The target is an NAD(P)-binding domain-containing protein from Lentilactobacillus senioris.

Target sequence: MVLGAASPVSELVIEDLETNADVEYVFYNSDVVTPNELQVMLKGVNVIYCNLPAEDIDQNILTVFEVLRSQQQVLDRFVLLTEVGVNGELNDQAQLTAEQQEIRWQQQYAIKIIDEEEINYTVIRQSPLTRQSTGKLTIYQEGEPMPLGTVSITNVAQISLEAIFTEQFVNQSIGLLDHLTTEEAK

Starting minibinder sequence: SFEERIKELEAIDLDSSDGREEFYEKAERYLELLRKNLIAESELGRYAIEKNERIVEKAKEEDSPEKRKLVLVALKSHLFRVKKAAQ

Predicted structure:
């Protein structure tokens, strides 16, 4: 199941899913999840790819897992996209407005909910998105400081597909950033 | 038990305004009782407790069948945390 289907990253993920004959997929087309719709749509789902907006993501994740728990449903993987900074890797706390801090807590709480469910998960912490393919993807591990920068929509979508279809990044929080090439750095 | 209290909320007749008022009154009371059994280990832990309280407050302001289900989700989330902490 894809949560947050309207995102540019999700559109690329969905295009790949649509071309794969061995994959059954369901798209949730609202940014707000409801228990009634989830109860129906989650039936038979083994992998959730969640790219919902950061606002109220904690509330949405609470609802998802309450439905899964009530249905005794088991997942093979839960993939959550977040903004960078949720692991403290930016050291930017002093620069956040009250509203930005709230959005960060919402994402941090969503991650805590997922971790406490004792399931296989992947957190993809994405730098601000760009449509340009401007550099090489660098993957940062949990606990590594990250510089400020951007990441291409294409690179995030590729890592998303690797997390969905492979055993890569199981129970990991990874940060994504495109670094400048030697030519661009000049 | 808190399981029994949540079941009481689920059994309330929500078709009447008196039933809906009872639902929210009990939900707030049960959330407060559950909160007393939680220890906030961090700022994030304190945020998580307060978020569930805000879910109930917003549901009272804009009552709907969906919002009432979110109230039950919030209560079950607190209950899950209480059980997790007891392990």
């Amino acid at each position: 199941m894809v949560l947050g289907a309207a995102s540019p990253v999700s559109e690329l993920v969905i295009e790949d899913l649509e071309t794969n004959a061995d994959v059954e997929y369901v798209f949730y087309n609202s940014d707000v999840v409801t228990p009634n719709e989830l109860q129906v749509m989650l039936k038979g789902v083994n992998v959730i790819y969640c790219n919902l907006p950061a606002e109220d993501i904690d509330q949405n994740i609470l609802t998802v897992f309450e439905v899964l728990r009530s249905q005794q449903q088991v997942l093979d993987r839960f993939v959550l996209l977040t903004e960078v900074g949720v692991n403290g890797e930016l050291n930017d706390q002093a620069q956040l407005t009250a509203e930005q801090q709230e959005i960060r807590w919402q994402q941090q709480y969503a991650i805590k909910i997922i971790d406490e469910e004792e399931i296989n998960y992947t957190v993809i912490r994405q730098s601000p998105l760009t449509r340009q393919s401007t550099g090489k993807l660098t993957i940062y591990q949990e606990g590594e400081p990250m510089p400020l920068g951007t990441v291409s929509i294409t690179n995030v979508a590729q890592i998303s597909l690797e997390a969905i279809f492979t055993e890569q990044f199981v129970n990991q929080s990874i940060g994504l950033l495109d670094h400048l090439t030697t030519e661009e750095a000049k | 038990s808190f399981e029994e209290r949540i079941k009481e909320l689920e059994a309330i007749d929500l078709d009447s305004s008196d039933g809906r008022e009872e639902f929210y009154e009990k939900a707030e009371r049960y959330l407060e009782l559950l909160r007393k059994n939680l220890i906030a280990e961090s700022e994030l832990g304190r945020y998580a407790i307060e978020k569930n309280e805000r879910i109930v407050e917003k549901a009272k302001e804009e009552d709907s069948p969906e919002k009432r289900k979110l109230v039950l989700v919030a209560l079950k989330s607190h209950l899950f945390r209480v059980k997790k902490a007891a392990q």

All structures and binding effects described here are computed predictions, and none has been measured.

Problem: Binder L70 rests on target Q59, and binder V73 on target L62 and E66, both from helix 4. In which direction do L70I and V73F push predicted binding?

Solution: Sharply upward, and both mutations are kept. I70 adds target P35 while retaining Q59, and F73 spreads across target P35, T63, E66 and V67. Binder A74 now meets target L62. Fuller nonpolar packing probably helps, though neither mutation can be credited alone.

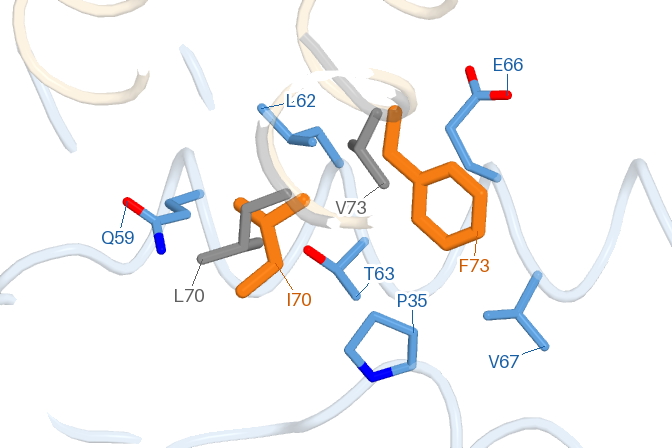
L70I and V73F, with old side chains in gray, new ones in orange, and target P35, Q59, L62, T63, E66 and V67 in blue. The close-ups each come from a single predicted structure, whose polar contacts are dashed; the text counts only contacts that most of the models share.

Problem: In helix 3, binder E43 grazes target W105, while binder Y47 hydrogen-bonds to target D58 and lies against W105, Q106 and Y109. Quick sanity check on E43L with Y47L: predicted gain, loss, or wash?

Solution: A large loss against the best design so far, so the pair is dropped. No reliable bound structure emerges. Leucine lacks tyrosine's ring and hydroxyl, which makes Y47L the likelier cause.

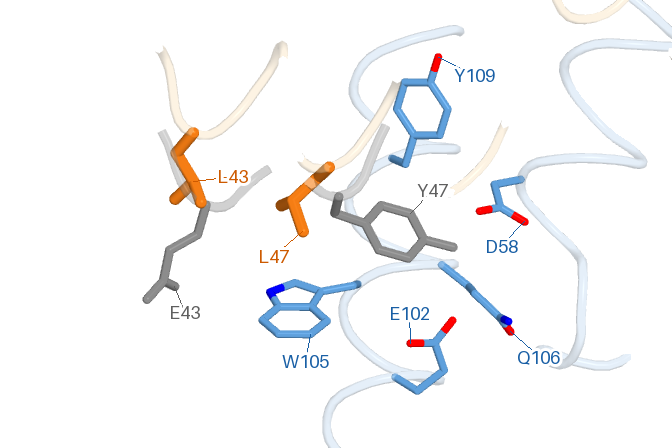
E43L and Y47L overlaid on the earlier pose, with target D58, E102, W105, Q106 and Y109.

Problem: Binder E43 only brushes target W105, and binder S77, in helix 4, meets target E66 through packing and a backbone hydrogen bond. Do E43R and S77T compromise predicted recognition of the target?

Solution: Yes, severely, and neither is kept. The binder cannot be placed with confidence, so contacts offer no explanation. Either the charge reversal or threonine's extra methyl group could be responsible.

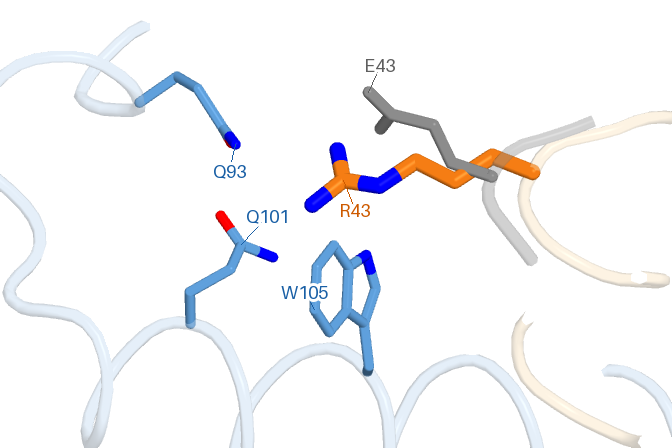
E43R overlaid on the earlier pose, near target Q93, Q101 and W105.

Problem: Binder R81, in helix 4, lies against target I113 and E116 and forms salt bridges with E116 and E117, close to the target's positive R69. In which direction does R81Q push predicted binding?

Solution: Upward, making this the best design so far. Q81 settles against target Y109 and E116. Glutamine is polar but uncharged, so relief from repulsion by target R69 may outweigh the lost salt bridges.

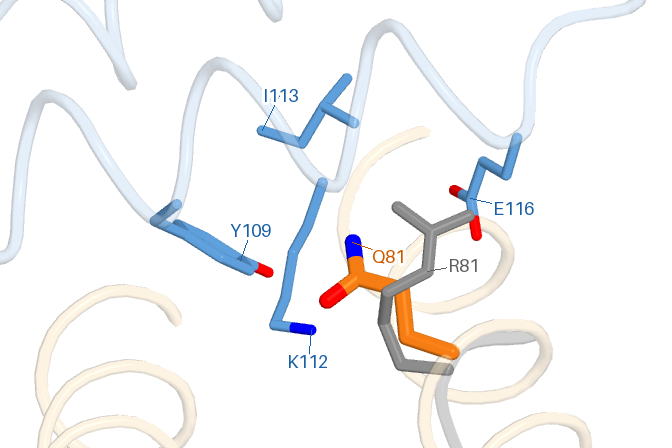
R81Q with the old binder overlaid on the new pose, beside target Y109, K112, I113 and E116.

Problem: In helix 4, binder I70 now contacts target T63 and E66, and binder A74 contacts target L62. Quick sanity check on I70L with A74G: predicted gain, loss, or wash?

Solution: Loss, so I70 and A74 stay. L70 leans on target L62, while G74 only skims target L62 and Y109. Glycine removes a packing methyl group and tends to loosen helices, though the return to leucine may also cost something.

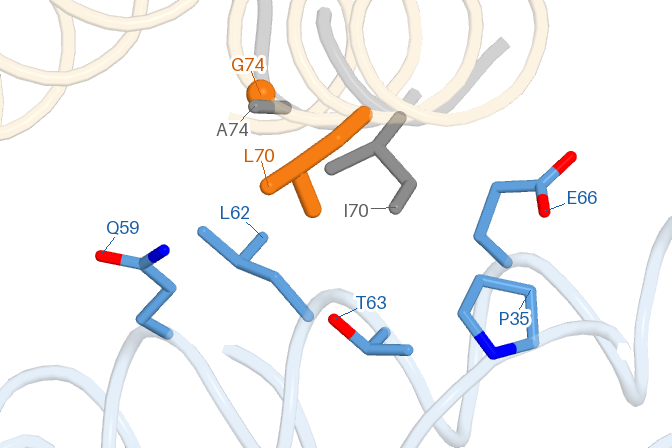
I70L and A74G with target P35, Q59, L62, T63 and E66.

Problem: In helix 3, binder A48 sits against target Y109, and binder R54 forms a salt bridge with target E102. Do A48Y and R54H compromise predicted recognition?

Solution: Yes, badly. The design has no dependable pose and is set aside. Tyrosine may be too large for alanine's space, and histidine, shorter than arginine and mostly neutral, is unlikely to preserve the salt bridge.

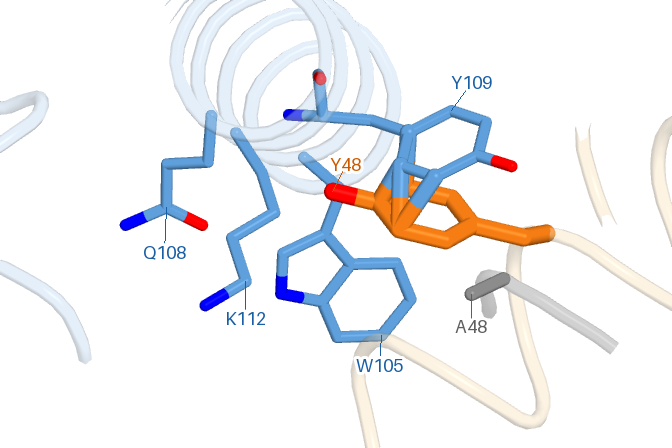
A48Y with target W105, Q108, Y109 and K112.

Problem: In helix 4, the binder's E66 touches target P35, and its A74 touches target L62. In which direction do E66R and A74D push predicted binding?

Solution: Steeply downward, and both are discarded. No convincing complex is predicted. Aspartate would press a charge against the target's nonpolar L62, a plausible penalty, but the charge reversal at binder position 66 could contribute too.

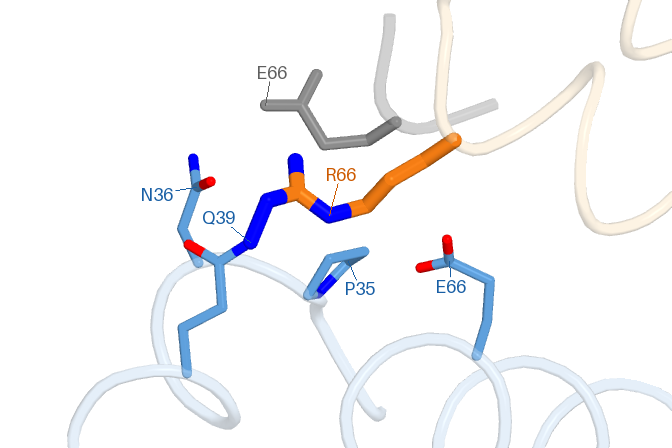
Binder E66R with target P35, N36, Q39 and E66.

Problem: Binder L44, in helix 3, nestles among target W105, Q108, Y109 and K112. Quick sanity check on L44F: predicted gain, loss, or wash?

Solution: A large loss, so leucine stays. F44 reaches the same neighbors, but binder K51 loses its salt bridge to target D56, and binder I55 and Q81 part from target Q59 and E116, respectively. The rigid ring may fit only by disturbing the rest of the interface.

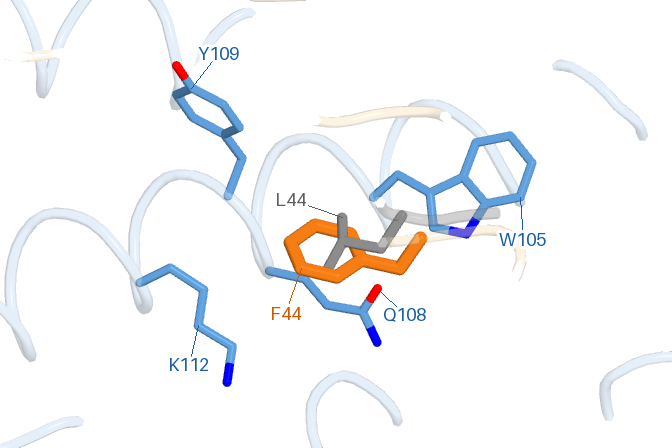
L44F among target W105, Q108, Y109 and K112.

Problem: Binder L44 fills that same pocket beside target W105 and Y109, while binder F80, in helix 4, rests on target E116. Do L44M and F80Y compromise predicted recognition?

Solution: No, it is essentially unaffected, and the pair is not adopted. M44 and Y80 keep the same partners, and binder Q81 gains a hydrogen bond to target E116. Flexible methionine probably adapts to the pocket better than phenylalanine does, while tyrosine preserves the ring at position 80.

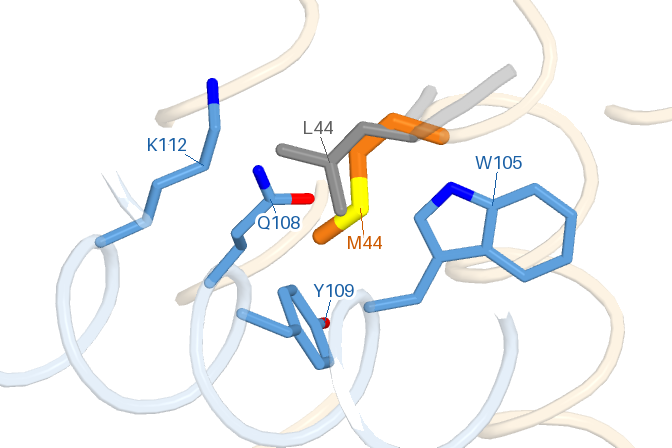
L44M among target W105, Q108, Y109 and K112.

Problem: Binder K51, in helix 3, forms salt bridges with target D56 and D58 and touches Q59 and Y109. Binder S77 now just grazes target I113. In which direction do K51R and S77D push predicted binding?

Solution: Far downward, and neither is retained. R51 keeps the salt bridges. D77 touches target L62 and pairs with target R69, but lies near the target's acidic E66, E116 and E117. Repulsion there is a likely cause, although binder Y47 also loses target Y109, and R51 may share the blame.

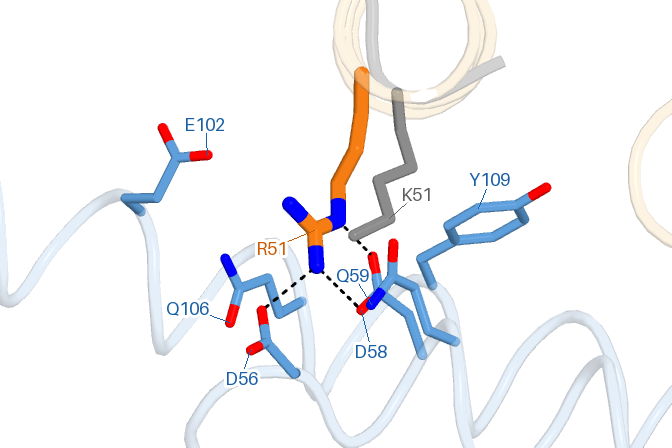
K51R with target D56, D58, Q59, E102, Q106 and Y109.

Problem: Binder A48 sets its methyl group against target Y109. Quick sanity check on A48G: predicted gain, loss, or wash?

Solution: Wash, and alanine stays. G48 hardly reaches target Y109, but binder H78 now contacts that residue, and binder Q81 hydrogen-bonds to target E116. These additions may make up for the missing methyl group.

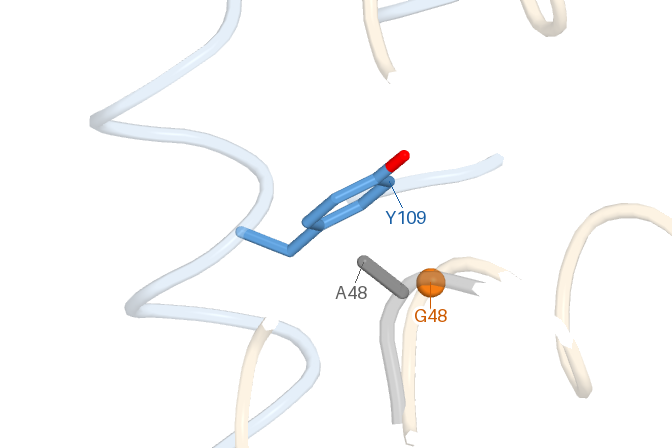
A48G beside target Y109.

Problem: Binder L44 contacts target W105, Q108, Y109 and K112, and binder A48, a helical turn away, shares Y109. Do L44I and A48G compromise predicted recognition?

Solution: Yes, heavily. The binder's placement becomes uncertain, and the pair is rejected. Since A48G alone changes little, suspicion falls on L44I or the combination. Isoleucine branches closer to the backbone than leucine and may fit this pocket poorly.

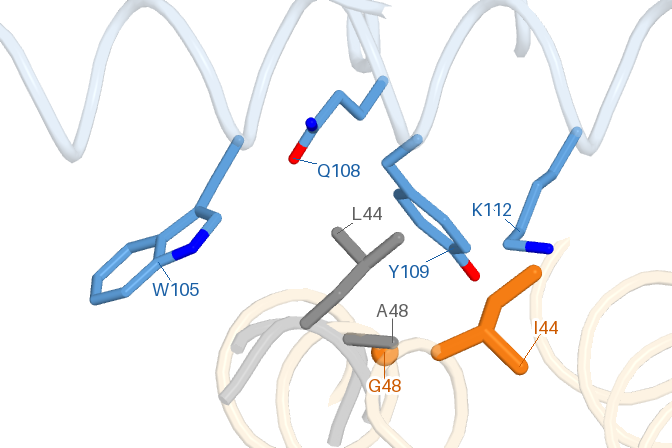
L44I and A48G overlaid on the earlier pose, with target W105, Q108, Y109 and K112.

Problem: Binder A48 faces target Y109 from helix 3. In which direction does A48L push predicted binding?

Solution: Strongly downward, with no trustworthy pose, so A48 remains. This single mutation suggests there is little room beside target Y109, which fits both the tolerance of glycine alone and the loss in the design containing A48Y.

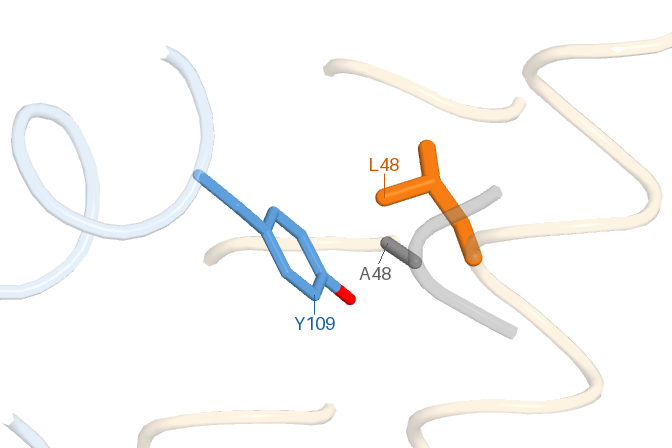
A48L beside target Y109.

Problem: Binder Y47 hydrogen-bonds to target D58 and lies along E102, W105, Q106 and Y109. Farther along helix 3, binder I55 touches target Q59. Quick sanity check on Y47K with I55T: predicted gain, loss, or wash?

Solution: A large loss, and both are dropped. The bound arrangement is unresolved. Together with the design containing Y47L, this points to a need for the aromatic ring, although neither design changes Y47 alone.

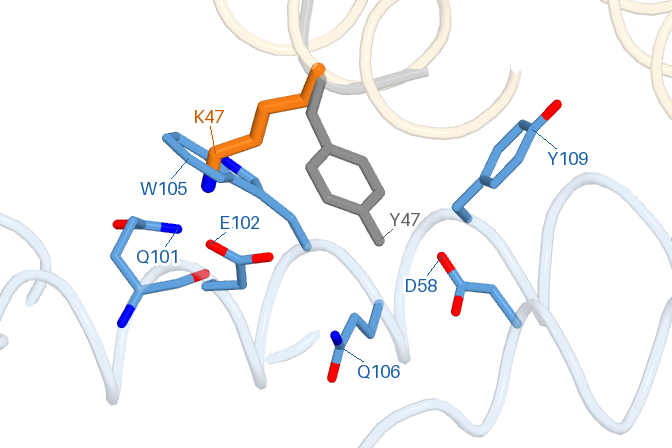
Y47K overlaid on the earlier pose, with target D58, Q101, E102, W105, Q106 and Y109.

Problem: Binder K69, in helix 4, lies against target E66. Does K69L compromise predicted recognition?

Solution: No, it stays about level, and the mutation is not carried forward. L69 contacts target P35 instead, and binder E66 picks up target T34. The lysine's charge seems dispensable here.

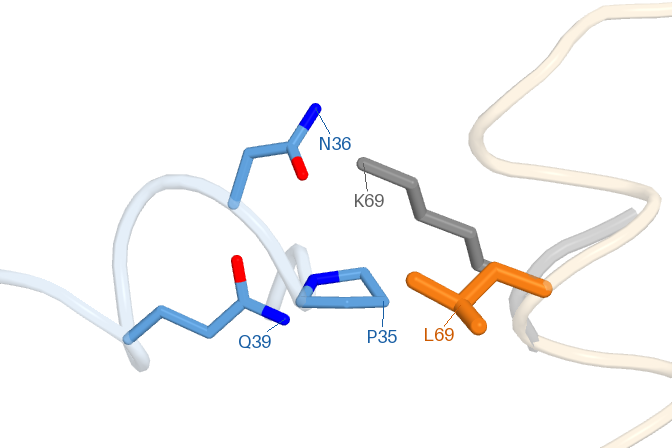
K69L with the old binder overlaid on the new pose, near target P35, N36 and Q39.

Problem: Binder N52, in helix 3, hydrogen-bonds to target Y109, and binder S77 lightly brushes target I113. In which direction do N52W and S77Y push predicted binding?

Solution: Sharply downward, so neither is kept. W52 meets target Q59 and L62, while Y77 meets target L62 and I113 and hydrogen-bonds to E116. The bond to Y109 is gone, and binder L44, I55 and Q81 lose touch with target K112, Q59 and E116, respectively. The bulky rings may prop the surfaces apart.

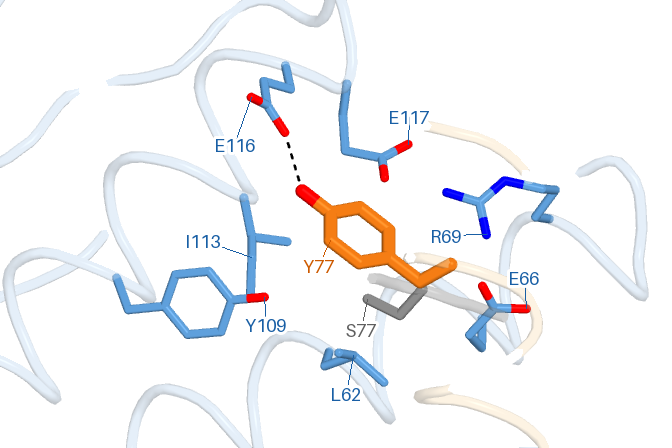
S77Y with the old binder overlaid on the new pose, among target L62, E66, R69, Y109, I113, E116 and E117.

Problem: Binder A48 rests on target Y109, while binder K84, late in helix 4, scarcely reaches target D115. Quick sanity check on A48E with K84A: predicted gain, loss, or wash?

Solution: A large loss, and the design is set aside. E48 keeps target Y109 and forms a salt bridge with K112, while A84 has no stable partner. The binder shifts, and its L44 loses target K112. Crowding at position 48 again seems likely, though K84A is not tested separately.

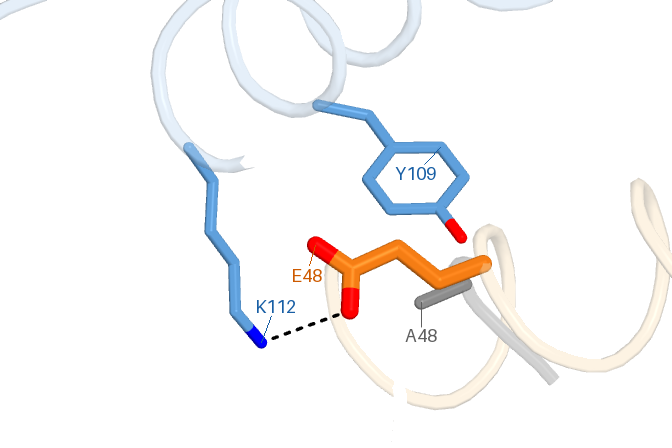
A48E with target Y109 and K112.

Problem: Binder K51 pairs with the charges of target D56 and D58 and touches Q59 and Y109, while binder K69 contacts target E66. Do K51A and K69R compromise predicted recognition?

Solution: No, predicted recognition improves, and both are kept. A51 rests on target Y109, and binder R69 only skims target Q39 and E66. Binder Y47 gains packing against target D58, and binder K58 hydrogen-bonds to target Q59. Small, helix-friendly alanine may let helix 3 settle well enough to repay the lost salt bridges, but its effect cannot be separated from that of K69R.

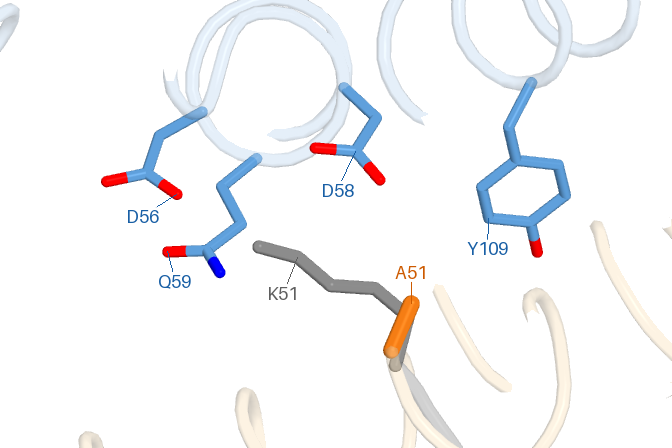
K51A with target D56, D58, Q59 and Y109.

This last design is the best overall. It carries K51A, K69R, L70I, V73F and R81Q, has a confidently modelled interface, and is predicted to bind far better than the starting design.

Final sequence: SFEERIKELEAIDLDSSDGREEFYEKAERYLELLRKNLIAESELGRYAIEANERIVEKAKEEDSPEKRRIVLFALKSHLFQVKKAAQ

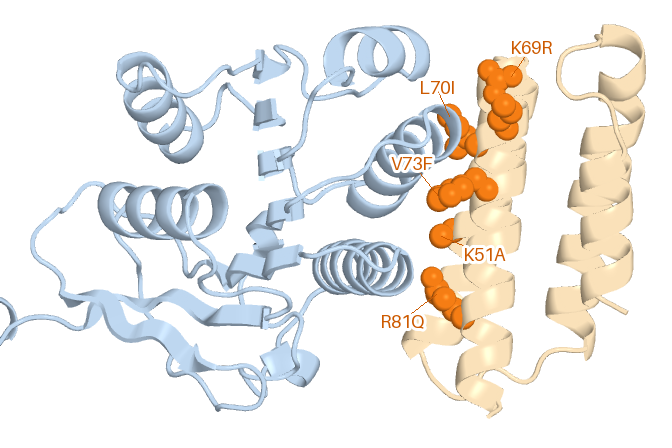
The final complex, with the target in pale blue, the binder in pale orange and the side chains that differ from the start as orange spheres.

The predictions favor a binder whose helix 3 fits closely against target W105 and Y109. Binder position 44 suits leucine or flexible methionine, position 47 appears to need tyrosine's ring and its hydrogen bond to target D58, and position 48 should stay small. Alanine serves at position 51. Binder N52, R54 and K58 supply polar links to target Y109, E102 and Q59, respectively.

On helix 4, the predictions favor nonpolar packing from binder I70, F73 and A74, which together cover target P35 and the helical face from L62 to R69. An aromatic residue at binder position 80 lies against target E116, and neutral glutamine is preferred to arginine at position 81. Binder position 69 appears tolerant.

The changes most clearly disfavored are phenylalanine at binder position 44 and leucine at 48. Paired mutations also caution against isoleucine at 44, other large residues at 48, bulky rings at 52 and 77, and aspartate at 74 or 77. For this target, the predictions tend to favor side chains that fit the available space over added bulk or extra salt bridges.